User: The target is an HPt domain-containing protein from Gammaproteobacteria, possibly just one domain of it.

Target sequence: MLNLNNLKEITDGDPELLDQLIKTFIETTREDMQELKNAVKNRQSSLVAATAHRIKGGAAIVGATQLYSMAGDMERLGINELETNYDSLLLDMQNNFTAIENLYTGFWWCI

Starting antibody Fv: VH: QVQLQQSGADLVRPGASVKLSCTASGFTITGLAMHWVKQRPEQGLEWIGRIFPSDGDTKYAPKFQDKATLTADTSSNTAYLQLSSLTSEDTAVYYCGRDLRASSWGQGTTLTVSS VL: DIVMTQSQKLMSTSVGDRVSITCKASQIVTFIVAWYQQKPGQSPKPLIYLASVRNTGVPDRFTGSGSGTDFTLTINNVQSDDLADYFCLQWLEYPYTFGAGTKLELK

Backbone model:
């Protein structure tokens, strides 16, 4: 789910910075997922594309490869104004992000 | 308390080399990256590069690839910035920092390159 | 290289005001942005990292926001001690690059 090799470069090898980076990724993505939900509801295709692009970038940093792929797909849907597909992909992204949130919480308590 | 103490001001001639030091107290430099930044009043802040002292791995901004050499001595808890073939463009204040964005920087070393 | 643009070079304000200093990246940097304060004759002081996380000892009146390309440092209830230069930094990819700075002065 997460790629730790890229994270060493960004975190300078600091485990406290790594923990804060993952927390910030989750918090930022939670906000972006809510914004994406609103943009999908209102059929704002340019905002769908822009918000999905931000989610894709965050996912790349932490190596969340499934979310990265889904966010790329949502970005393409927004660019091409393929509105009938927004709702099903949004649900998939929400489920994947929930799994990431649970993995982070579960990993912390398992240690 | 975490501190980075940098070497004192230096006046050098063009064409020379200089080695600036940055000594840590309150933490060990292993396991973390040490960064160097150049500041000139009209050109702002420029990232020079970073070193992981544990294995000596370095990255440099392309502008500094042939100018700067970063080293570290873990036994003295000190990071070094060597600047070669000095010109007037190297006149600046040089800062070191642990993880630049979350920690305090050193106090800076003023380097003056003058004939 | 990623260019970090601080379009406001100088901002004048009064004690008690709310000030917003902006920084725009030339490409997506997600949230890998830091903010620094520098007073004359001093080294830069880290304020905010990861776009929104305050460093230890930084007053709550400093807040950071933004993701993607547009970032904002907000100073609420500006104090006379806040007279300084403010810089943003992206550290997503090498070389790390700073904004040119915004000087905050009190009227």
């Amino acid at each position: 789910m997460l790629n730790l090799n890229n994270l060493k470069e960004i975190t300078d090898g600091d485990p406290e910075l790594l923990d804060q980076l993952i927390k910030t990724f989750i918090e930022t993505t939670r906000e972006d997922m809510q914004e994406l939900k609103n943009a999908v509801k209102n059929r704002q295709s340019s905002l769908v594309a822009a918000t999905a692009h931000r989610i894709k970038g965050g996912a790349a940093i932490v190596g969340a490869t499934q979310l990265y792929s889904m966010a790329g797909d949502m970005e393409r849907l927004g660019i091409n104004e393929l509105e009938t597909n927004y709702d099903s992909l949004l649900l998939d992204m929400q489920n994947n992000f929930t799994a990431i949130e649970n993995l982070y919480t579960g990993f912390w308590w398992c240690i | 308390q975490v501190q980075l103490q940098q070497s004192g001001a230096d006046l050098v001639r063009p064409g020379a080399s200089v080695k600036l030091s940055c000594t840590a107290s309150g933490f060990t430099i292993t396991g973390l990256a040490m960064h160097w930044v150049k500041q000139r009043p009209e050109q702002g802040l420029e990232w020079i590069g970073r070193i992981f002292p544990s294995d000596g791995d370095t990255k440099y901004a392309p502008k500094f690839q042939d100018k700067a050499t970063l080293t570290a001595d873990t036994s003295s808890n000190t990071a070094y910035l060597q600047l070669s073939s000095l010109t007037s463009e190297d006149t600046a204040v040089y800062y070191c920092g642990r993880d630049l964005r979350a920690s305090s920087w050193g106090q800076g070393t003023t380097l003056t390159v003058s004939s | 290289d990623i260019v970090m643009t601080q379009s406001q070079k100088l901002m004048s304000t009064s004690v008690g005001d709310r000030v917003s200093i902006t920084c725009k990246a030339s490409q997506i940097v997600t949230f890998i942005v830091a903010w620094y304060q520098q007073k004359p004759g001093q080294s830069p002081k880290p304020l905010i990292y990861l776009a929104s996380v305050r460093n230890t000892g930084v007053p709550d009146r400093f807040t950071g926001s933004g993701s993607g390309t547009d970032f904002t440092l907000t100073i609420n209830n500006v104090q006379s001690d806040d007279l300084a230069d403010y810089f943003c930094l992206q550290w997503l990819e090498y070389p790390y690059t700073f904004g040119a700075g915004t000087k905050l002065e009190l009227k």

Where is the site?

Expert: It spans helical surface, including target Lys8, Glu9, Ile10, Leu17, Gln20, Leu21, Thr24, Phe25 and Ile61, and a loop carrying Asp12 and Asp14. The heavy chain mainly faces the acidic residues, the light chain the less polar helical patch. Numbering is sequential along each chain. Every structure and change in binding here is predicted, not measured.

User: The starting design is the current lead. How would you classify light phenylalanine 31 to histidine with light tyrosine 49 to leucine?

Expert: Strongly affinity-reducing, by prediction. Light Phe31 packs against target Thr24, Phe25 and Thr28, and light Tyr49 against Leu17 and Gln20. The variant has no reliable pose, so any explanation is inference, but a smaller polar ring and a shorter side chain may cover these helices poorly.

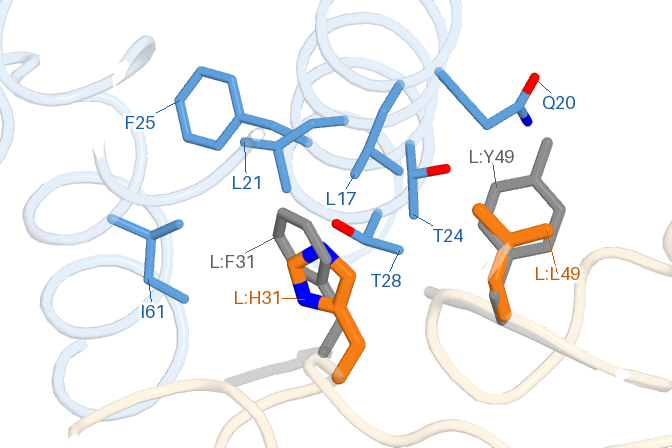
Light Phe31 to histidine and Tyr49 to leucine near target Leu17, Gln20, Thr24 and Phe25, with old side chains gray, new ones orange and target residues blue. Dashes in these pictures mark polar contacts in a single prediction; the description keeps to bonds found in a majority of the models.

User: Would light threonine 30 to serine with light phenylalanine 31 to leucine gain or lose affinity?

Expert: It is predicted to lose affinity. Light Ser30 keeps target Ile61 but loses Gly57, while light Leu31 keeps Thr24 and Thr28 but loses Phe25. Both substitutions trim nonpolar surface, probably loosening the fit.

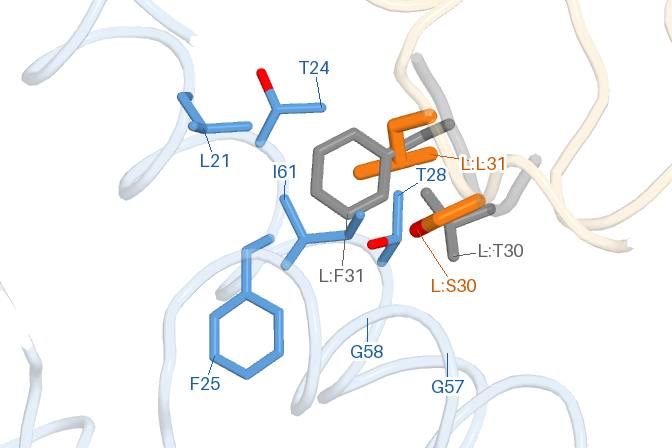
Light Phe31 to leucine and Thr30 to serine beside target Thr24, Phe25, Gly57 and Ile61.

User: Is light isoleucine 28 to glutamate with light phenylalanine 31 to tyrosine worth pursuing?

Expert: Yes, it is predicted to bind better and becomes the current lead. Light Glu28 only grazes target His53, where isoleucine packs. Light Tyr31 keeps Thr24 and trades Phe25 and Thr28 for Ile61. The contacts don't show which substitution helps.

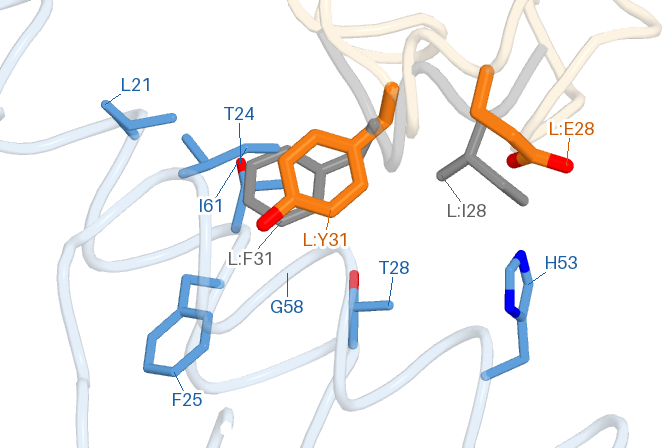
Light Phe31 to tyrosine and Ile28 to glutamate near target Thr24, His53 and Ile61.

User: Is binding impaired by returning light glutamate 28 to isoleucine, alongside light valine 53 to isoleucine?

Expert: Yes, the prediction is weaker binding. Light Ile28 regains its packing on target His53, and light Ile53 meets Gln20 just as valine does. Those contacts don't explain the loss.

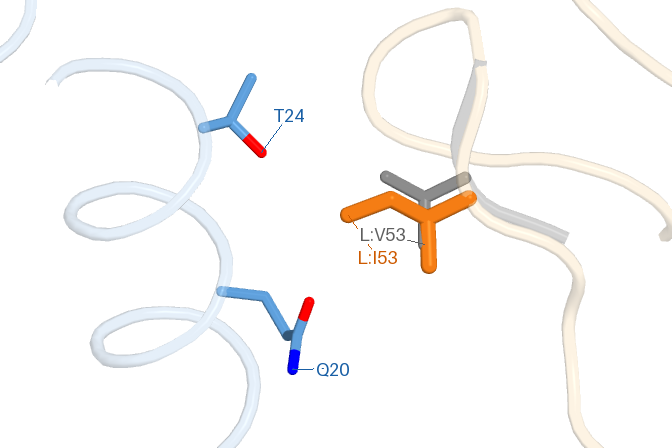
Light Val53 to isoleucine beside target Gln20 and Thr24.

User: How would you classify heavy alanine 33 to arginine, heavy arginine 101 to tryptophan and light glutamate 28 to histidine?

Expert: Sharply affinity-reducing in the model, with no trustworthy pose. In the current lead, heavy Ala33 lies against target Asp12 and hydrogen-bonds to it, backbone to backbone, so arginine may not fit. Tryptophan cannot keep heavy Arg101's salt bridge to Asp12. Light Glu28 has little contact to lose.

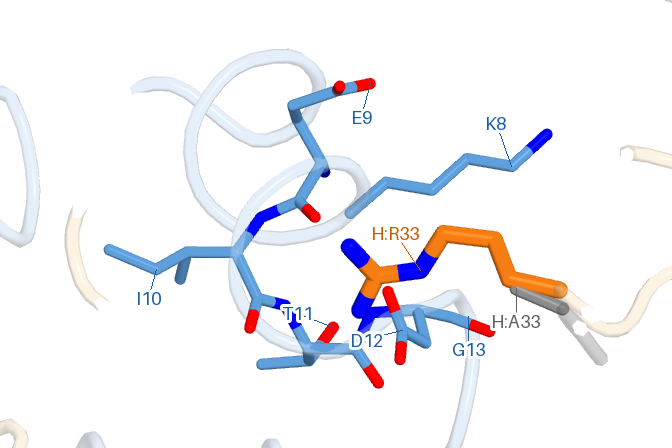
Heavy Ala33 to arginine, laid onto the earlier design's pose, near target Glu9, Asp12 and Gly13.

User: Would heavy aspartate 99 to arginine with light tyrosine 31 to glutamate gain or lose affinity?

Expert: A large loss is predicted, and the pose is uncertain. Heavy Asp99 sits near the like charges of target Asp12 and Asp14, so arginine looks complementary, though it is bulky. Light Glu31 replaces a ring packed on Thr24 and Ile61 with a charge, which could outweigh any benefit.

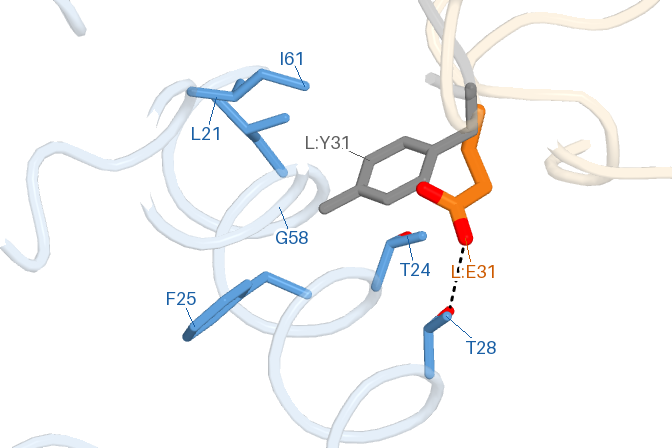
Light Tyr31 to glutamate near target Thr24, Phe25 and Ile61.

User: Is light tyrosine 49 to phenylalanine with light tryptophan 91 to glutamate worth pursuing?

Expert: No, it is expected to bind worse. Light Phe49 preserves the packing on target Leu17 and Gln20. Light Glu91 gives up tryptophan's contacts with Ile10 and Leu17 and brings a negative charge near Asp12, making it the likelier cause.

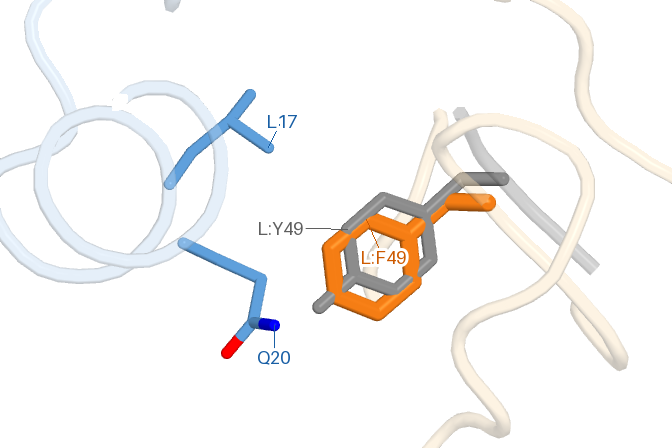
Light Tyr49 to phenylalanine beside target Leu17 and Gln20.

User: Is binding impaired by heavy leucine 32 to threonine with heavy arginine 50 to lysine?

Expert: Not at all; predicted binding is enhanced, and this becomes the current lead. Heavy Arg50's salt bridge to target Glu9 gives way to a lysine that hydrogen-bonds to Glu9's backbone and pairs with Asp12. Heavy Thr32 leaves Asp14 and just brushes Asp12. Heavy Ala33 loses its backbone bond, but heavy Asp99 no longer crowds Asp12. Better charge pairing may explain the gain, though neither substitution is isolated.

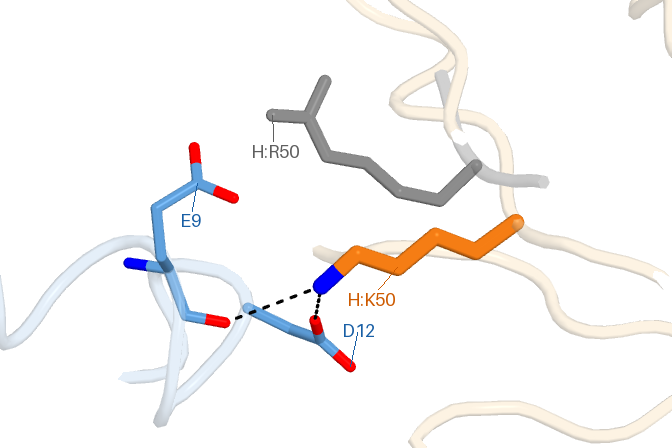
Heavy Arg50 to lysine beside target Glu9 and Asp12.

User: How would you classify heavy phenylalanine 52 to leucine, light threonine 30 to serine and light valine 53 to serine?

Expert: The predictions make it strongly affinity-reducing. Heavy Leu52 lacks the ring's steady contact with target Asp12, light Ser30 loses Gly57, and light Ser53 scarcely reaches Gln20. Heavy Lys50 also loses its backbone bond to Glu9. Shrinking side chains on both chains probably costs more than new packing on Phe25 and Ile61 repays.

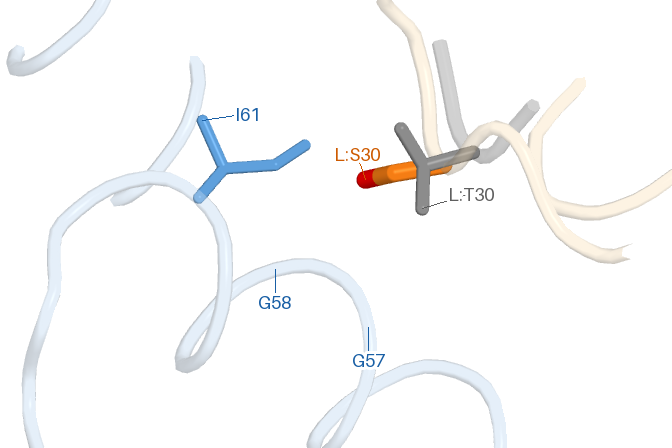
Light Thr30 to serine beside target Gly57, Gly58 and Ile61.

User: Would heavy aspartate 99 to leucine, light tyrosine 49 to phenylalanine and light tyrosine 96 to proline gain or lose affinity?

Expert: A gain is predicted, and all three carry forward in the current lead. Heavy Leu99 removes a negative charge near target Asp14 and only skims Asp12. Light Phe49 keeps Leu17 and Gln20, while light Pro96 drops a marginal contact with Glu9. Salt bridges appear from heavy Lys59 to target Glu9 and from heavy Arg101 to Glu16. Relieved repulsion is a plausible reason, but the credit can't be divided.

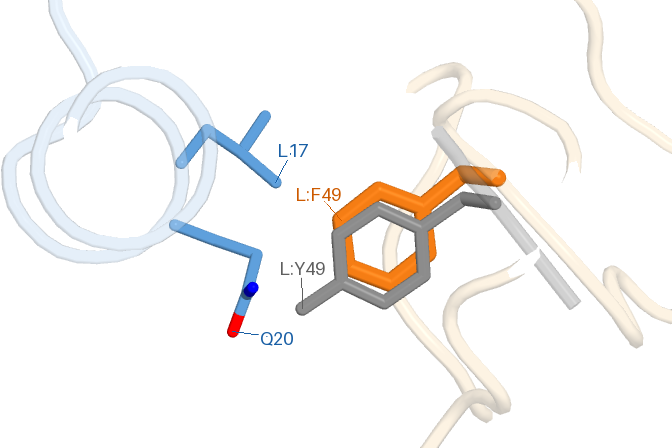
Light Tyr49 to phenylalanine next to target Leu17 and Gln20.

User: Is it worth pursuing light glutamate 28 to serine, light tyrosine 31 to asparagine and light phenylalanine 49 to threonine?

Expert: No, computed binding is worse. Light Ser28 loses a faint contact with target His53, light Asn31 loses Ile61 and hardly reaches Thr24, and light Thr49 lets go of Leu17 and Gln20. Light Leu50 also slips off Thr24. Small polar groups seem unable to span the gaps the rings fill.

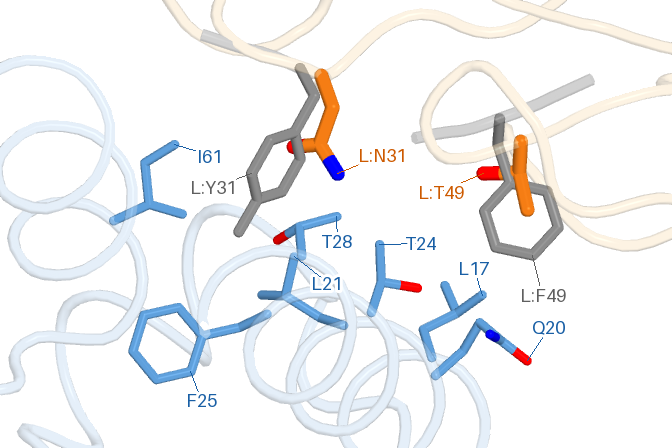
Light Tyr31 to asparagine and Phe49 to threonine near target Leu17, Gln20, Thr24 and Ile61.

User: Is binding impaired by heavy phenylalanine 52 to methionine, heavy leucine 99 to glutamate and light tyrosine 31 to isoleucine?

Expert: Yes, severely in the prediction, with no dependable pose. The variant removes heavy Phe52's ring from target Lys8 and Asp12 and light Tyr31's from Thr24 and Ile61. It also restores a negative charge near Asp12. Any of these could contribute.

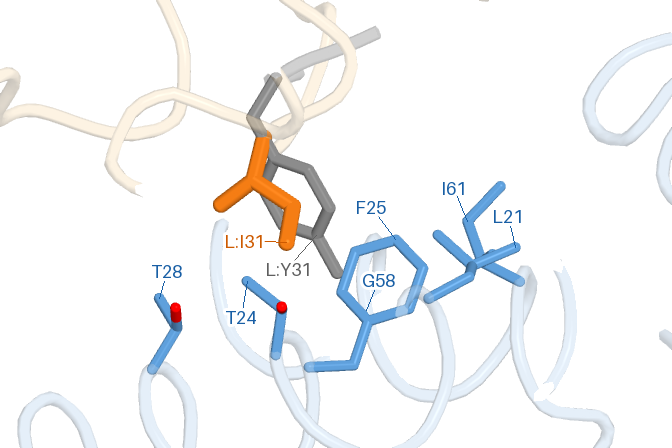
Light Tyr31 to isoleucine near target Thr24, Phe25 and Ile61.

User: How would you classify light tyrosine 31 to serine with light isoleucine 32 to valine?

Expert: Markedly affinity-reducing, as modelled. Light Val32 still packs on target Ile61, but light Ser31 holds neither Thr24 nor Ile61, and light Leu50 loses Thr24 too. The missing ring is the likelier explanation.

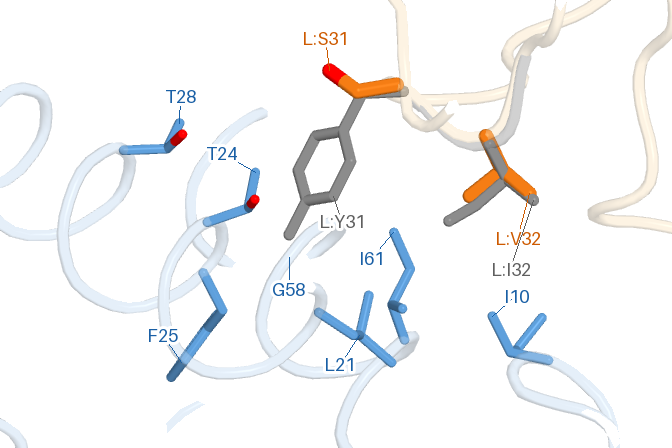
Light Tyr31 to serine and Ile32 to valine near target Leu21, Thr24 and Ile61.

User: Would heavy phenylalanine 52 to tyrosine, light threonine 30 to serine and light leucine 50 to glycine gain or lose affinity?

Expert: It is expected to lose affinity. Heavy Tyr52 keeps target Asp12 but not Lys8, and light Ser30 again loses Gly57. Light Gly50 abandons leucine's packing on Gln20 and Leu21 and only grazes Thr24. Light Phe49 picks up Leu21, apparently without making up the difference.

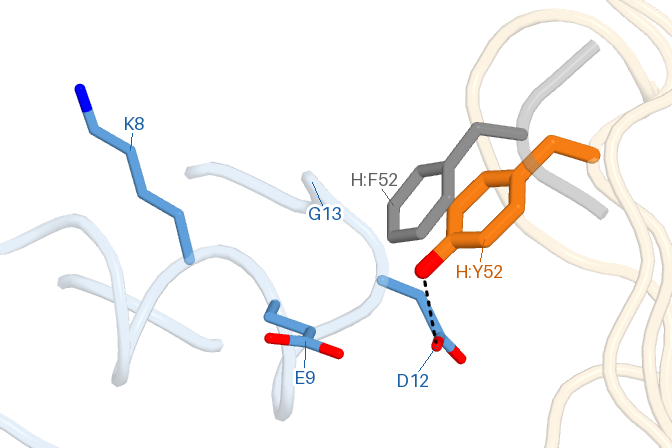
Heavy Phe52 to tyrosine beside target Lys8 and Asp12.

User: Is light leucine 50 to methionine with light tryptophan 91 to methionine worth pursuing?

Expert: No, predicted binding is weaker. Light Met50 keeps leucine's contacts with target Gln20, Leu21 and Thr24. Light Trp91 packs on Ile10 and hydrogen-bonds to its backbone, whereas methionine has no side-chain donor and makes only slight contact. That points toward the lost tryptophan.

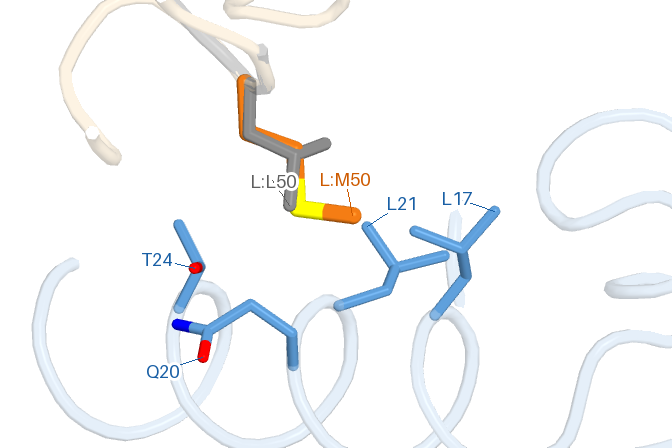
Light Leu50 to methionine beside target Gln20, Leu21 and Thr24.

User: Is binding impaired by light tyrosine 31 to phenylalanine with light leucine 92 to arginine?

Expert: No, it is predicted to be roughly preserved, so the current lead stays. Light Phe31 keeps target Thr24 and Ile61 and adds Leu21 and Phe25. Light Arg92 packs on Ile61, which leucine only brushes. The added contacts bring no net gain, and the tyrosine hydroxyl seems dispensable, at least in this pairing.

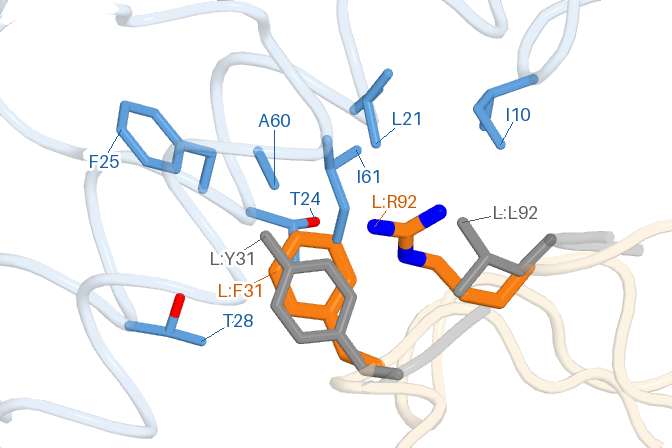
Light Tyr31 to phenylalanine and Leu92 to arginine near target Leu21, Thr24, Phe25 and Ile61.

User: Which design is best overall?

Expert: The one carrying heavy Thr32, Lys50 and Leu99 with light Glu28, Tyr31, Phe49 and Pro96. It is predicted to bind far better than the start, with a confidently modelled interface.

Its sequence: VH: QVQLQQSGADLVRPGASVKLSCTASGFTITGTAMHWVKQRPEQGLEWIGKIFPSDGDTKYAPKFQDKATLTADTSSNTAYLQLSSLTSEDTAVYYCGRLLRASSWGQGTTLTVSS VL: DIVMTQSQKLMSTSVGDRVSITCKASQEVTYIVAWYQQKPGQSPKPLIFLASVRNTGVPDRFTGSGSGTDFTLTINNVQSDDLADYFCLQWLEYPPTFGAGTKLELK

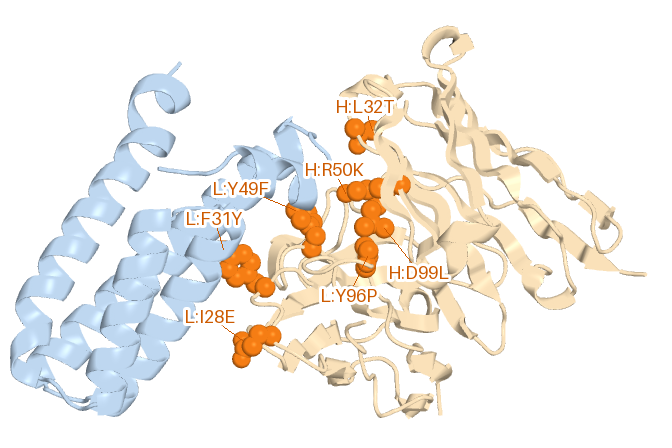
The whole final complex, with the target pale blue, the binder pale orange and side chains that differ from the start as orange spheres.

User: What does this target want from a binder?

Expert: The predictions favor positive charge toward its acidic residues: heavy Lys50 against target Glu9 and Asp12, heavy Lys59 against Glu9, and heavy Arg101 against Asp14 and Glu16. Around Asp12, they favor small heavy Ala33, hydrogen-bonding heavy His35, aromatic heavy Phe52 and an uncharged heavy position 99.

On the helices, they favor nonpolar bulk: an aromatic ring at light 31 over target Thr24 and Ile61, another at light 49 over Leu17 and Gln20, light Leu50 on Leu21, and light Trp91 on Ile10. Light Thr30 appears preferable to serine for reaching Gly57.

They disfavor acidic side chains at heavy 99 or light 91, and small or polar replacements for the rings. Because substitutions always come in groups here, each single-position preference remains an inference.